Design review of a minibinder against a plasmid pRiA4b Orf3-like protein

The target was the plasmid pRiA4b Orf3-like domain-containing protein from Alphaproteobacteria.

Target sequence: MPVPSEILQLKLRLLGISPMVWRRVFVSSSITLRELHGILQVAMGWDGIHLFQFDIRAVDYGSWELHAASPDVPLSGFGFCRNDRLSYIYDMGGYWKHEVRVEASPWRSKPDQFRWEADDGRDQRRRAV

Starting binder sequence: MKKNLEDKFDFIRDIAKRSKGVRIIPPSDGSRKRYAFDFFKDKDGEMRLEIYEFDENNKEVKKESMSFEEMLSNASEIKEIILSVR

Structure prediction before any mutation:
């Protein structure tokens, strides 16, 4: 049975850079780490041509060339909580290391930001106020 | 390689087909405007990009919408729009 979809609010920031280079993304927790890598590449404007790696609770997931575990695992499998952090490294030569921080569920904070996510009942109930 | 760029956009299409979409929010650019970039599948099953501009009160003041074909044709410009904020 598939895990119910939940939207994760993630803040990505590039470490060691001043002024701070960051992005915020909202993604379904049903996506995999490989899919997250692709989204982060778009968010940072990179071409995705280098190896990548996530470090989550001291386990590496990413490109098999780095001897990392398979990135084809859904985010929902990690049980992320608010303020959890993971590392994302892209380009082993340039070593662009990022912090990815789990912020909050957007439906509790700003449900209107995901109008394509909202059920009709929930949107209509809020709009009727 | 250029085939990698097309693979990247096919990747976004696959995510949109299987999920509720993706929103990307860059930092404010000092103009006090905030942007959101929504990649999603519309009710007809077609991939779309919507770019929202919000004022300081989180009110939508502008929206641009484009089809998947327009998105592919403007891939470099879309990347530059995302990177244009600091």
């Amino acid at each position: 049975m598939p895990v119910p979809s939940e939207i994760l609010q993630l803040k990505l920031r590039l470490l060691g850079i001043s002024p701070m280079v960051w992005r915020r993304v909202f993604v379904s927790s049903s996506i995999t780490l490989r899919e997250l890598h692709g989204i982060l590449q778009v968010a940072m404007g990179w071409d995705g041509i280098h190896l990548f790696q996530f470090d989550i609770r001291a386990v590496d997931y990413g490109s098999w060339e780095l001897h990392a575990a398979s990135p084809d695992v859904p985010l929902s499998g990690f049980g992320f909580c608010r303020n959890d952090r993971l590392s994302y490294i892209y380009d082993m030569g340039g070593y662009w290391k990022h912090e990815v921080r789990v912020e909050a569920s957007p439906w509790r904070s700003k449900p209107d930001q995901f109008r394509w996510e909202a059920d009709d009942g929930r949107d209509q109930r809020r709009r009727a106020v | 390689m250029k085939k990698n760029l097309e693979d990247k956009f096919d990747f976004i299409r696959d995510i949109a087909k299987r999920s509720k979409g993706v929103r990307i929010i860059p930092p404010s650019d000092g103009s006090r405007k905030r942007y959101a970039f929504d990649f999603f599948k519309d009710k007809d099953g077609e991939m779309r990009l919507e770019i929202y501009e919000f004022d300081e009160n989180n009110k939508e003041v502008k929206k641009e919408s484009m089809s998947f074909e327009e998105m592919l044709s403007n891939a470099s410009e879309i990347k530059e729009i995302i990177l244009s904020v600091r």

All structures and binding outcomes described here were predicted by computation, and none was measured.

R18P/I24L/F40L was predicted, relative to the starting design, to be highly detrimental to binding. The binder's Arg18 had formed a salt bridge with target Glu35, Ile24 had rested on target Val25 and Ala43, and Phe40 on target Trp116. No reliable complex emerged. Proline may have disrupted the first helix, but its effect was not isolated.

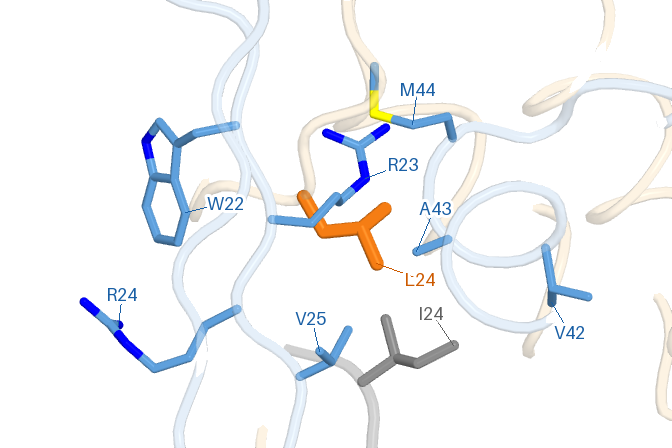
I24L overlaid on the earlier pose near target Val25 and Ala43, with the old side chain gray, the new one orange and target residues blue. The close-ups each come from a single predicted structure, whose polar contacts are dashed; the text goes by what most predictions agree on, which may be fewer bonds.

With F40M/E50P/K63R/I82H, the starting design's computed affinity fell sharply, and the binder could not be placed with confidence. Proline may have distorted its third strand, and histidine may have fitted poorly where Ile82 had met target Ala43.

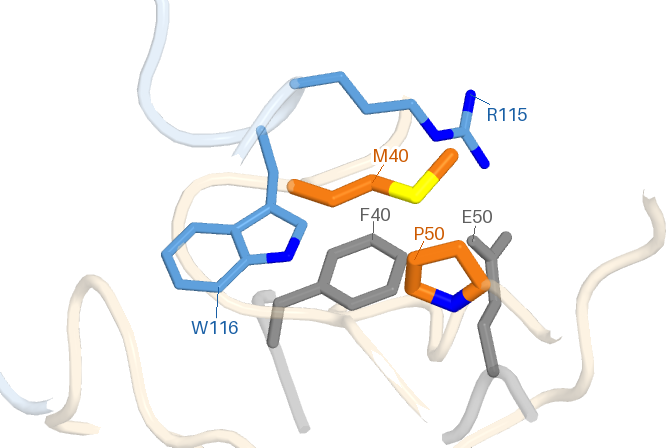
F40M and E50P overlaid on the earlier pose, beside target Arg115 and Trp116.

The N4A/P27A design, also built from the start, was modelled as a much weaker binder, with no dependable binding position. Binder Asn4 had lacked a steady partner, whereas Pro27 had lain against target Trp22 and Arg23, making loss of the rigid proline ring the likelier cause.

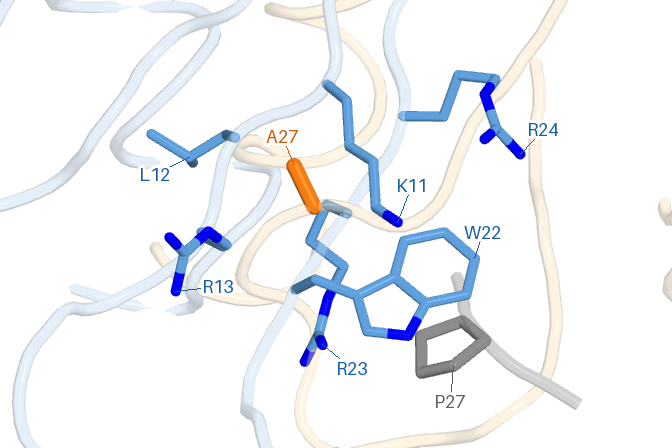
P27A overlaid on the earlier pose, near target Trp22 and Arg23.

Once F40P/E50F/I82T was made, the binder was expected to grip far more loosely than the starting design, and its placement was uncertain. Proline lacks the amide hydrogen used in strand pairing, and threonine offered target Ala43 less nonpolar surface; either could have contributed.

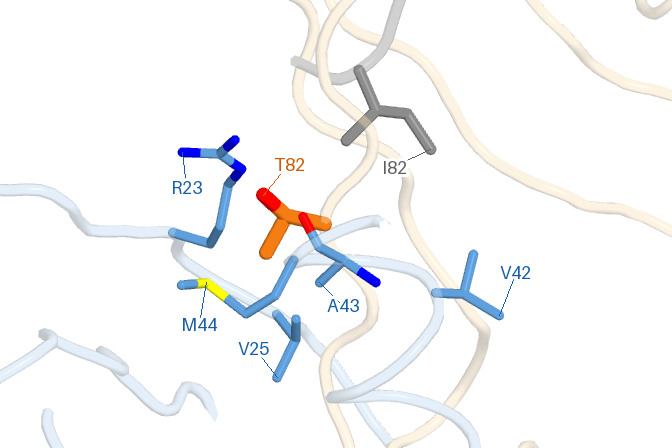
I82T overlaid on the earlier pose, near target Arg23 and Ala43.

Predicted binding under P26I was improved, and this became the working design. Pro26, in the binder's first strand, had only grazed target Trp22 and Arg23, while isoleucine settled against Arg23. The binder shifted, bringing its Ile25 onto target Trp22. A branched, strand-favoring residue probably suited this stretch, which paired with the target's backbone.

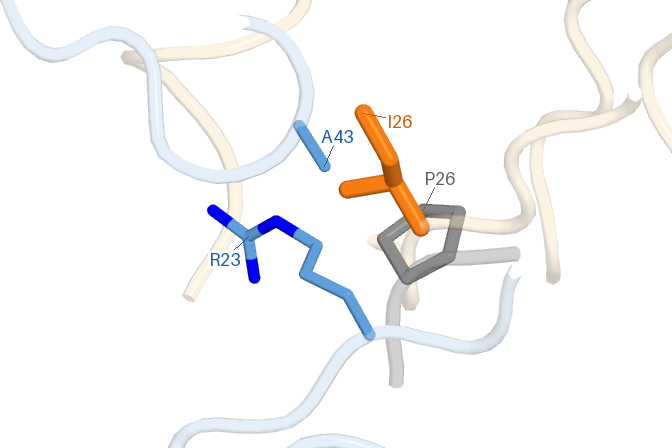
P26I with target Arg23 and Ala43.

N4Y was likely neutral for predicted binding relative to the working design, and was not kept. Binder Asn4 had hydrogen-bonded to the backbone of target Asp47. Tyrosine also reached the backbone of target Trp46 and leaned on Asp47, without evident benefit.

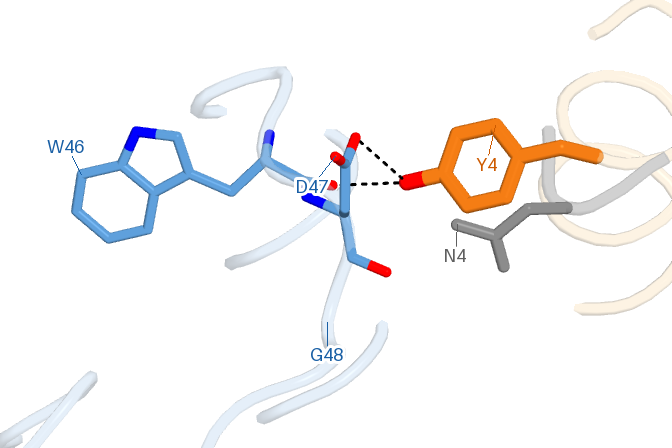
N4Y with target Trp46 and Asp47.

With K8L/V22I, modelled affinity rose, and both substitutions were carried forward. Binder Leu8 gave up lysine's hydrogen bond to the backbone of target Asp47, but still touched that residue and Val42 and added Gln41. Binder Ile22 covered target Ile39, as valine had. Better nonpolar packing may explain the gain, though neither substitution was tested alone.

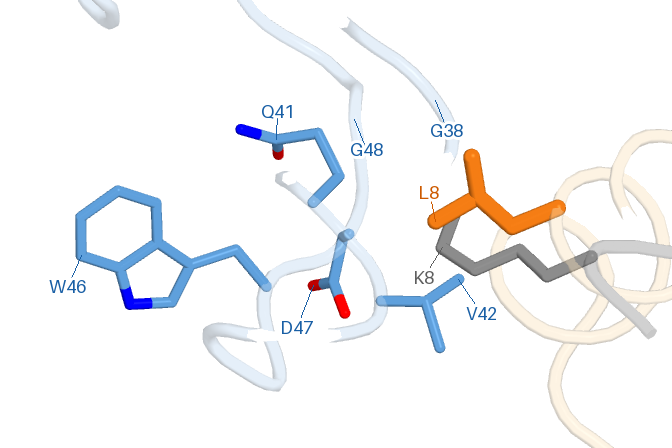
K8L with target Gln41, Val42 and Asp47.

The R23K design was computed to be a weaker binder than the working design, and was set aside. Lysine retained arginine's backbone pairing with target Phe26 and its contacts with Phe26 and Trp116, so local contacts did not explain the decline. Elsewhere, binder Ile24 left target Ile39, and binder Ile25 and Arg34 left target Trp22.

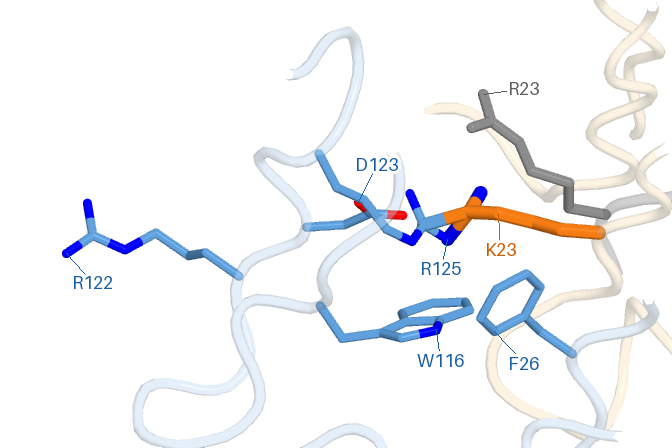
R23K with target Phe26 and Trp116.

Once F9L/R23K/A36E/S84G was made, the binder was predicted to grip more tightly, and it became the working design. Binder Glu36 formed a salt bridge with target Arg122, where alanine had had no steady partner. Leu9 only brushed target Val42, which phenylalanine had covered, and binder position 84 stayed off the interface. Since R23K alone had been unfavorable, the new charge pair was a plausible but unproven source of the gain.

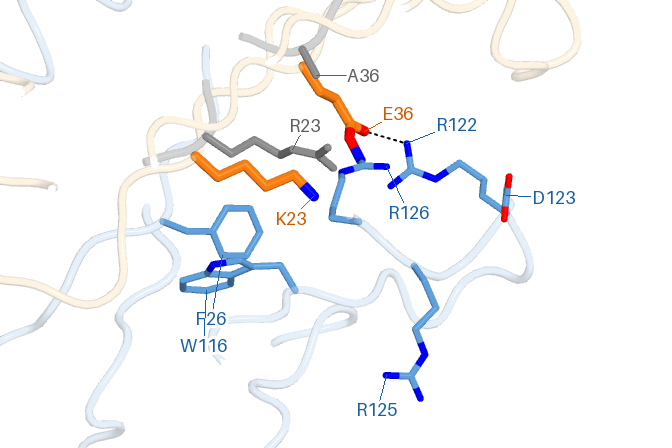
R23K and A36E with target Phe26, Trp116 and Arg122.

Computed binding under S65E/I82A/L83Q was roughly preserved, and the working design stood. Binder Ala82 kept a backbone hydrogen bond to target Arg23 but lost isoleucine's packing against target Val42, Met44 and Gly45. Binder Gln83 added a hydrogen bond to the Gly45 backbone, perhaps compensating, while Glu65 found no lasting partner.

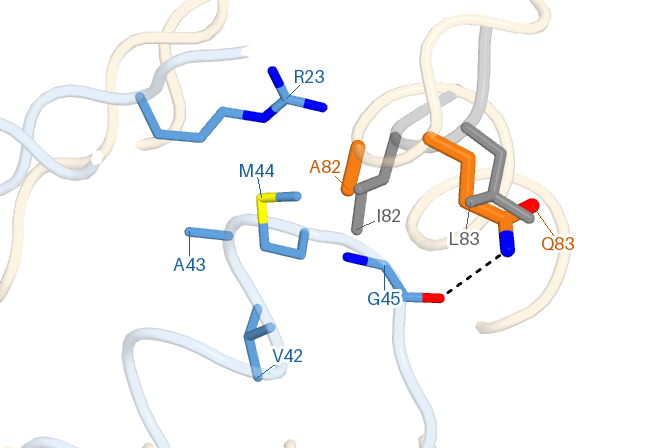
I82A and L83Q with target Arg23, Met44 and Gly45.

I25P/E36L/E50D/I82M was predicted to be strongly detrimental and was dropped. Proline removed the backbone hydrogen bond between binder Ile25 and target Arg24, and Leu36 traded the salt bridge to target Arg122 for contact with Trp116. Binder Met82 reached target Trp46 in a shifted pose. Broken strand pairing was a likely contributor.

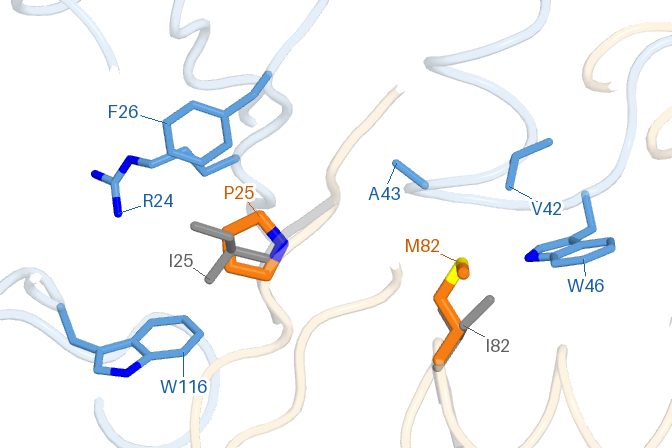
I82M and I25P near target Arg24, Phe26 and Trp46, with the old binder overlaid on the new pose.

With I22V/I26T/P27K/L83S, expected affinity fell far below that of the working design. Binder Val22 and Thr26 still met target Ile39 and Arg23, respectively, but Ser83 scarcely reached target Gly45, where leucine had rested. New backbone pairing between binder Lys27 and target Trp22 apparently could not offset the smaller nonpolar surfaces or the lost proline.

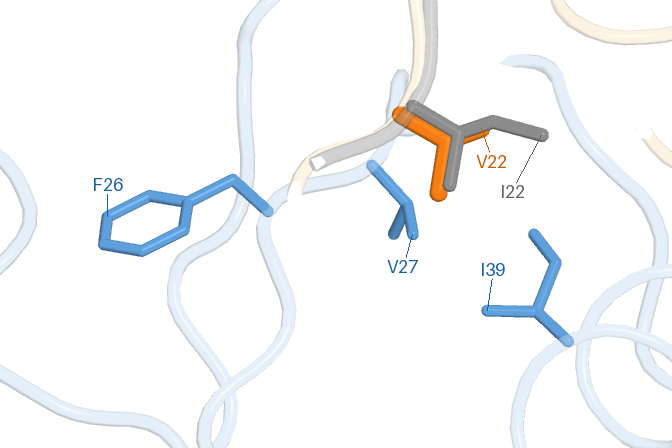
I22V with target Phe26, Val27 and Ile39.

The R48K design was modelled as neither stronger nor weaker than the working design, and was not adopted. Neither side chain, in the binder's third strand, engaged the target consistently.

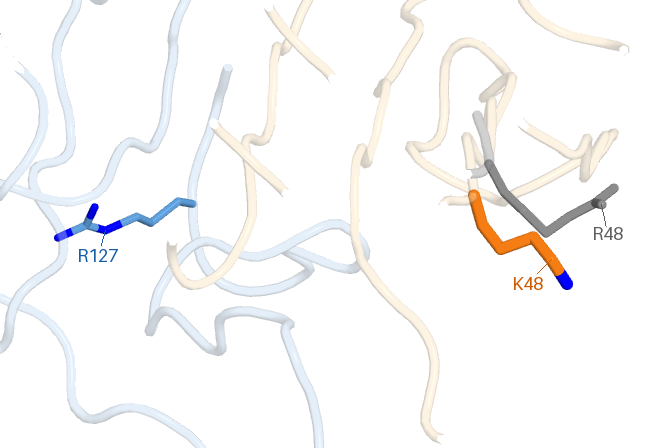
R48K with target Arg127.

Once R18M/K20Y was made, the binder was expected to hold the target more loosely than the working design did. Uncharged Met18 lost the salt bridge to target Glu35, and binder position 20 moved from target Ile7 to Phe114. The missing charge pair may have been responsible.

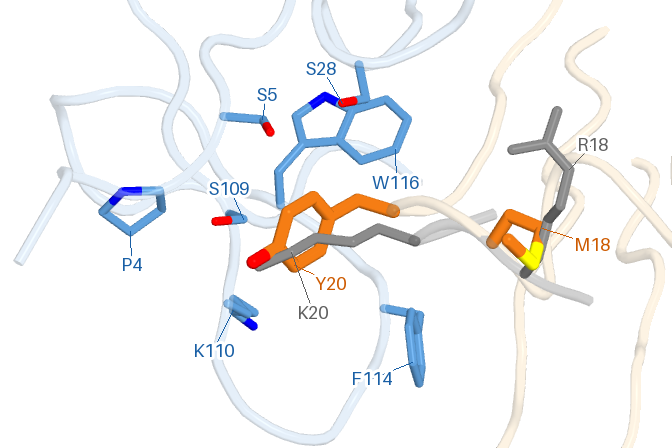
K20Y and R18M with target Ser28, Phe114 and Trp116.

Predicted binding under R34G was impaired, so arginine stayed. Binder Arg34 had sat near the like-charged target Arg122, and glycine made no steady contact. These contacts did not explain the loss; glycine may have loosened the binder's second strand.

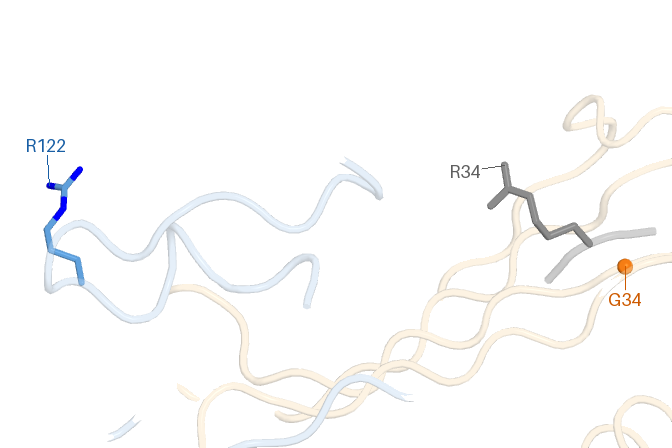
R34G with target Arg122.

F11G/I82A/L83Q was computed to be beneficial relative to the working design, and was kept. Binder Gly11 gave up phenylalanine's contacts with target Glu35 and Gly38, while Ala82 and Gln83 behaved as before. The binder shifted, bringing its Phe40 against target Arg115 and its Glu50 into a salt bridge with that residue. Because I82A/L83Q had been neutral alongside S65E, removing the bulky ring may have allowed a better seating, although F11G was never tested alone.

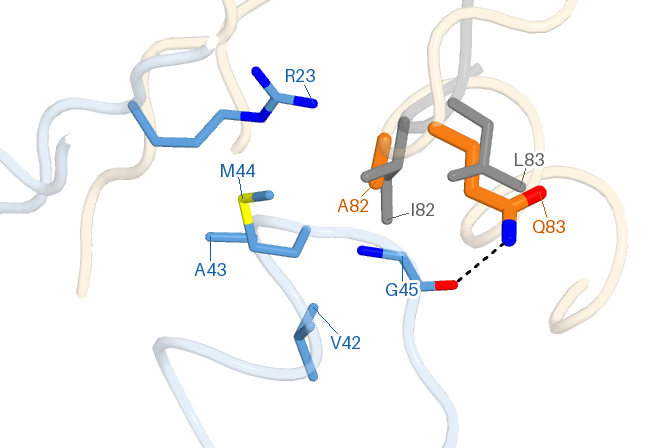
I82A and L83Q with target Arg23, Val42 and Gly45.

With S19D/K23R/I24D/F54M, modelled affinity dropped steeply from that of the working design, and no credible complex formed. Asp24 put a charge where the binder's isoleucine had fitted against nonpolar target Val25 and Ala43, probably the costliest of these changes.

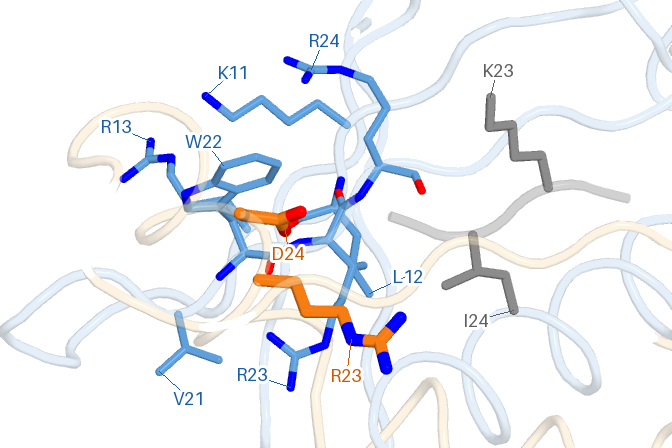
K23R and I24D overlaid on the earlier pose, with target Trp22, Arg23 and Arg24.

The I15F/K20R/I24F/F39M design was predicted to be much weaker than the working design, and was discarded. Binder Phe15 exchanged target Ile39 for Ile31, and Phe24 spread onto target Val42, while binder Leu8 lost target Val42 and Asp47. The larger rings may have displaced the first helix, outweighing a new salt bridge from binder Arg20 to target Glu117.

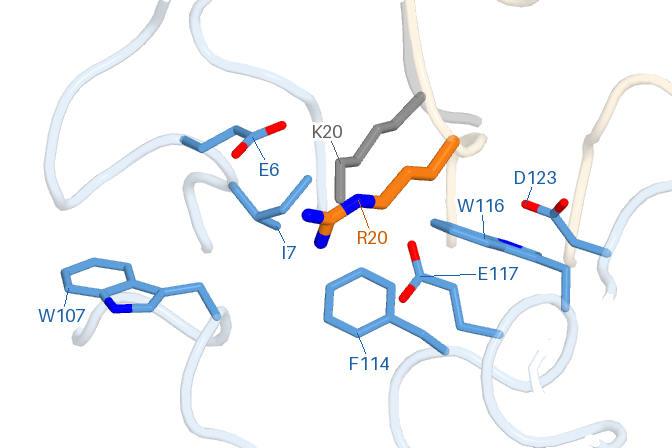
K20R with target Ile7, Phe114, Trp116 and Glu117.

The best design overall carried K8L/F9L/F11G/V22I/R23K/P26I/A36E/I82A/L83Q/S84G. It was predicted to bind far better than the start, with a confidently modelled interface.

Final binder sequence: MKKNLEDLLDGIRDIAKRSKGIKIIIPSDGSRKRYEFDFFKDKDGEMRLEIYEFDENNKEVKKESMSFEEMLSNASEIKEIAQGVR

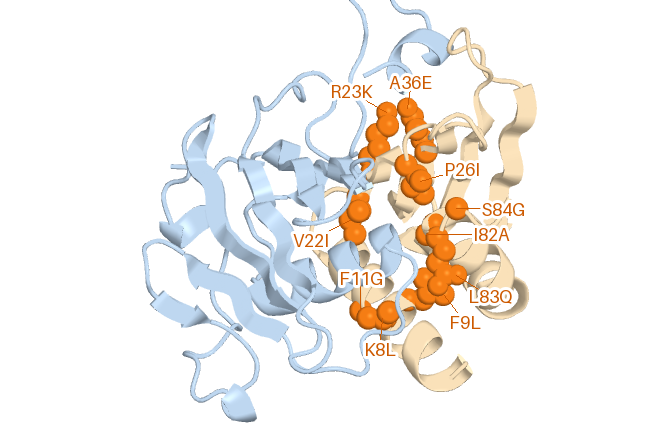
The final complex, with the target pale blue, the binder pale orange and side chains that differ from the start as orange spheres.

The predictions favored a binder strand paired through the backbone at positions 23 and 25 with target Phe26 and Arg24. Isoleucines at binder positions 22, 24, 25 and 26 supplied its packing, followed by Pro27 against target Trp22. In the first helix, aliphatic Leu8, Ile12 and Ile15 covered the target's Val42 and Ile39 patch, and position 11 needed no side chain.

Around that core, the favored design matched charges: binder Arg18 with target Glu35, binder Lys79 with target Asp47, and binder Asp38 and Glu50 with target Arg115 and Arg127. Binder Glu36 ended against target Arg127 rather than Arg122, and small Ala82 and polar Gln83 hydrogen-bonded to target Arg23 and Gly45, respectively. The predictions disfavored glycine at binder position 34 and, on evidence from combined substitutions only, new prolines in helices or strands, charge or aromatic bulk at position 24, and loss of Arg18 or Pro27.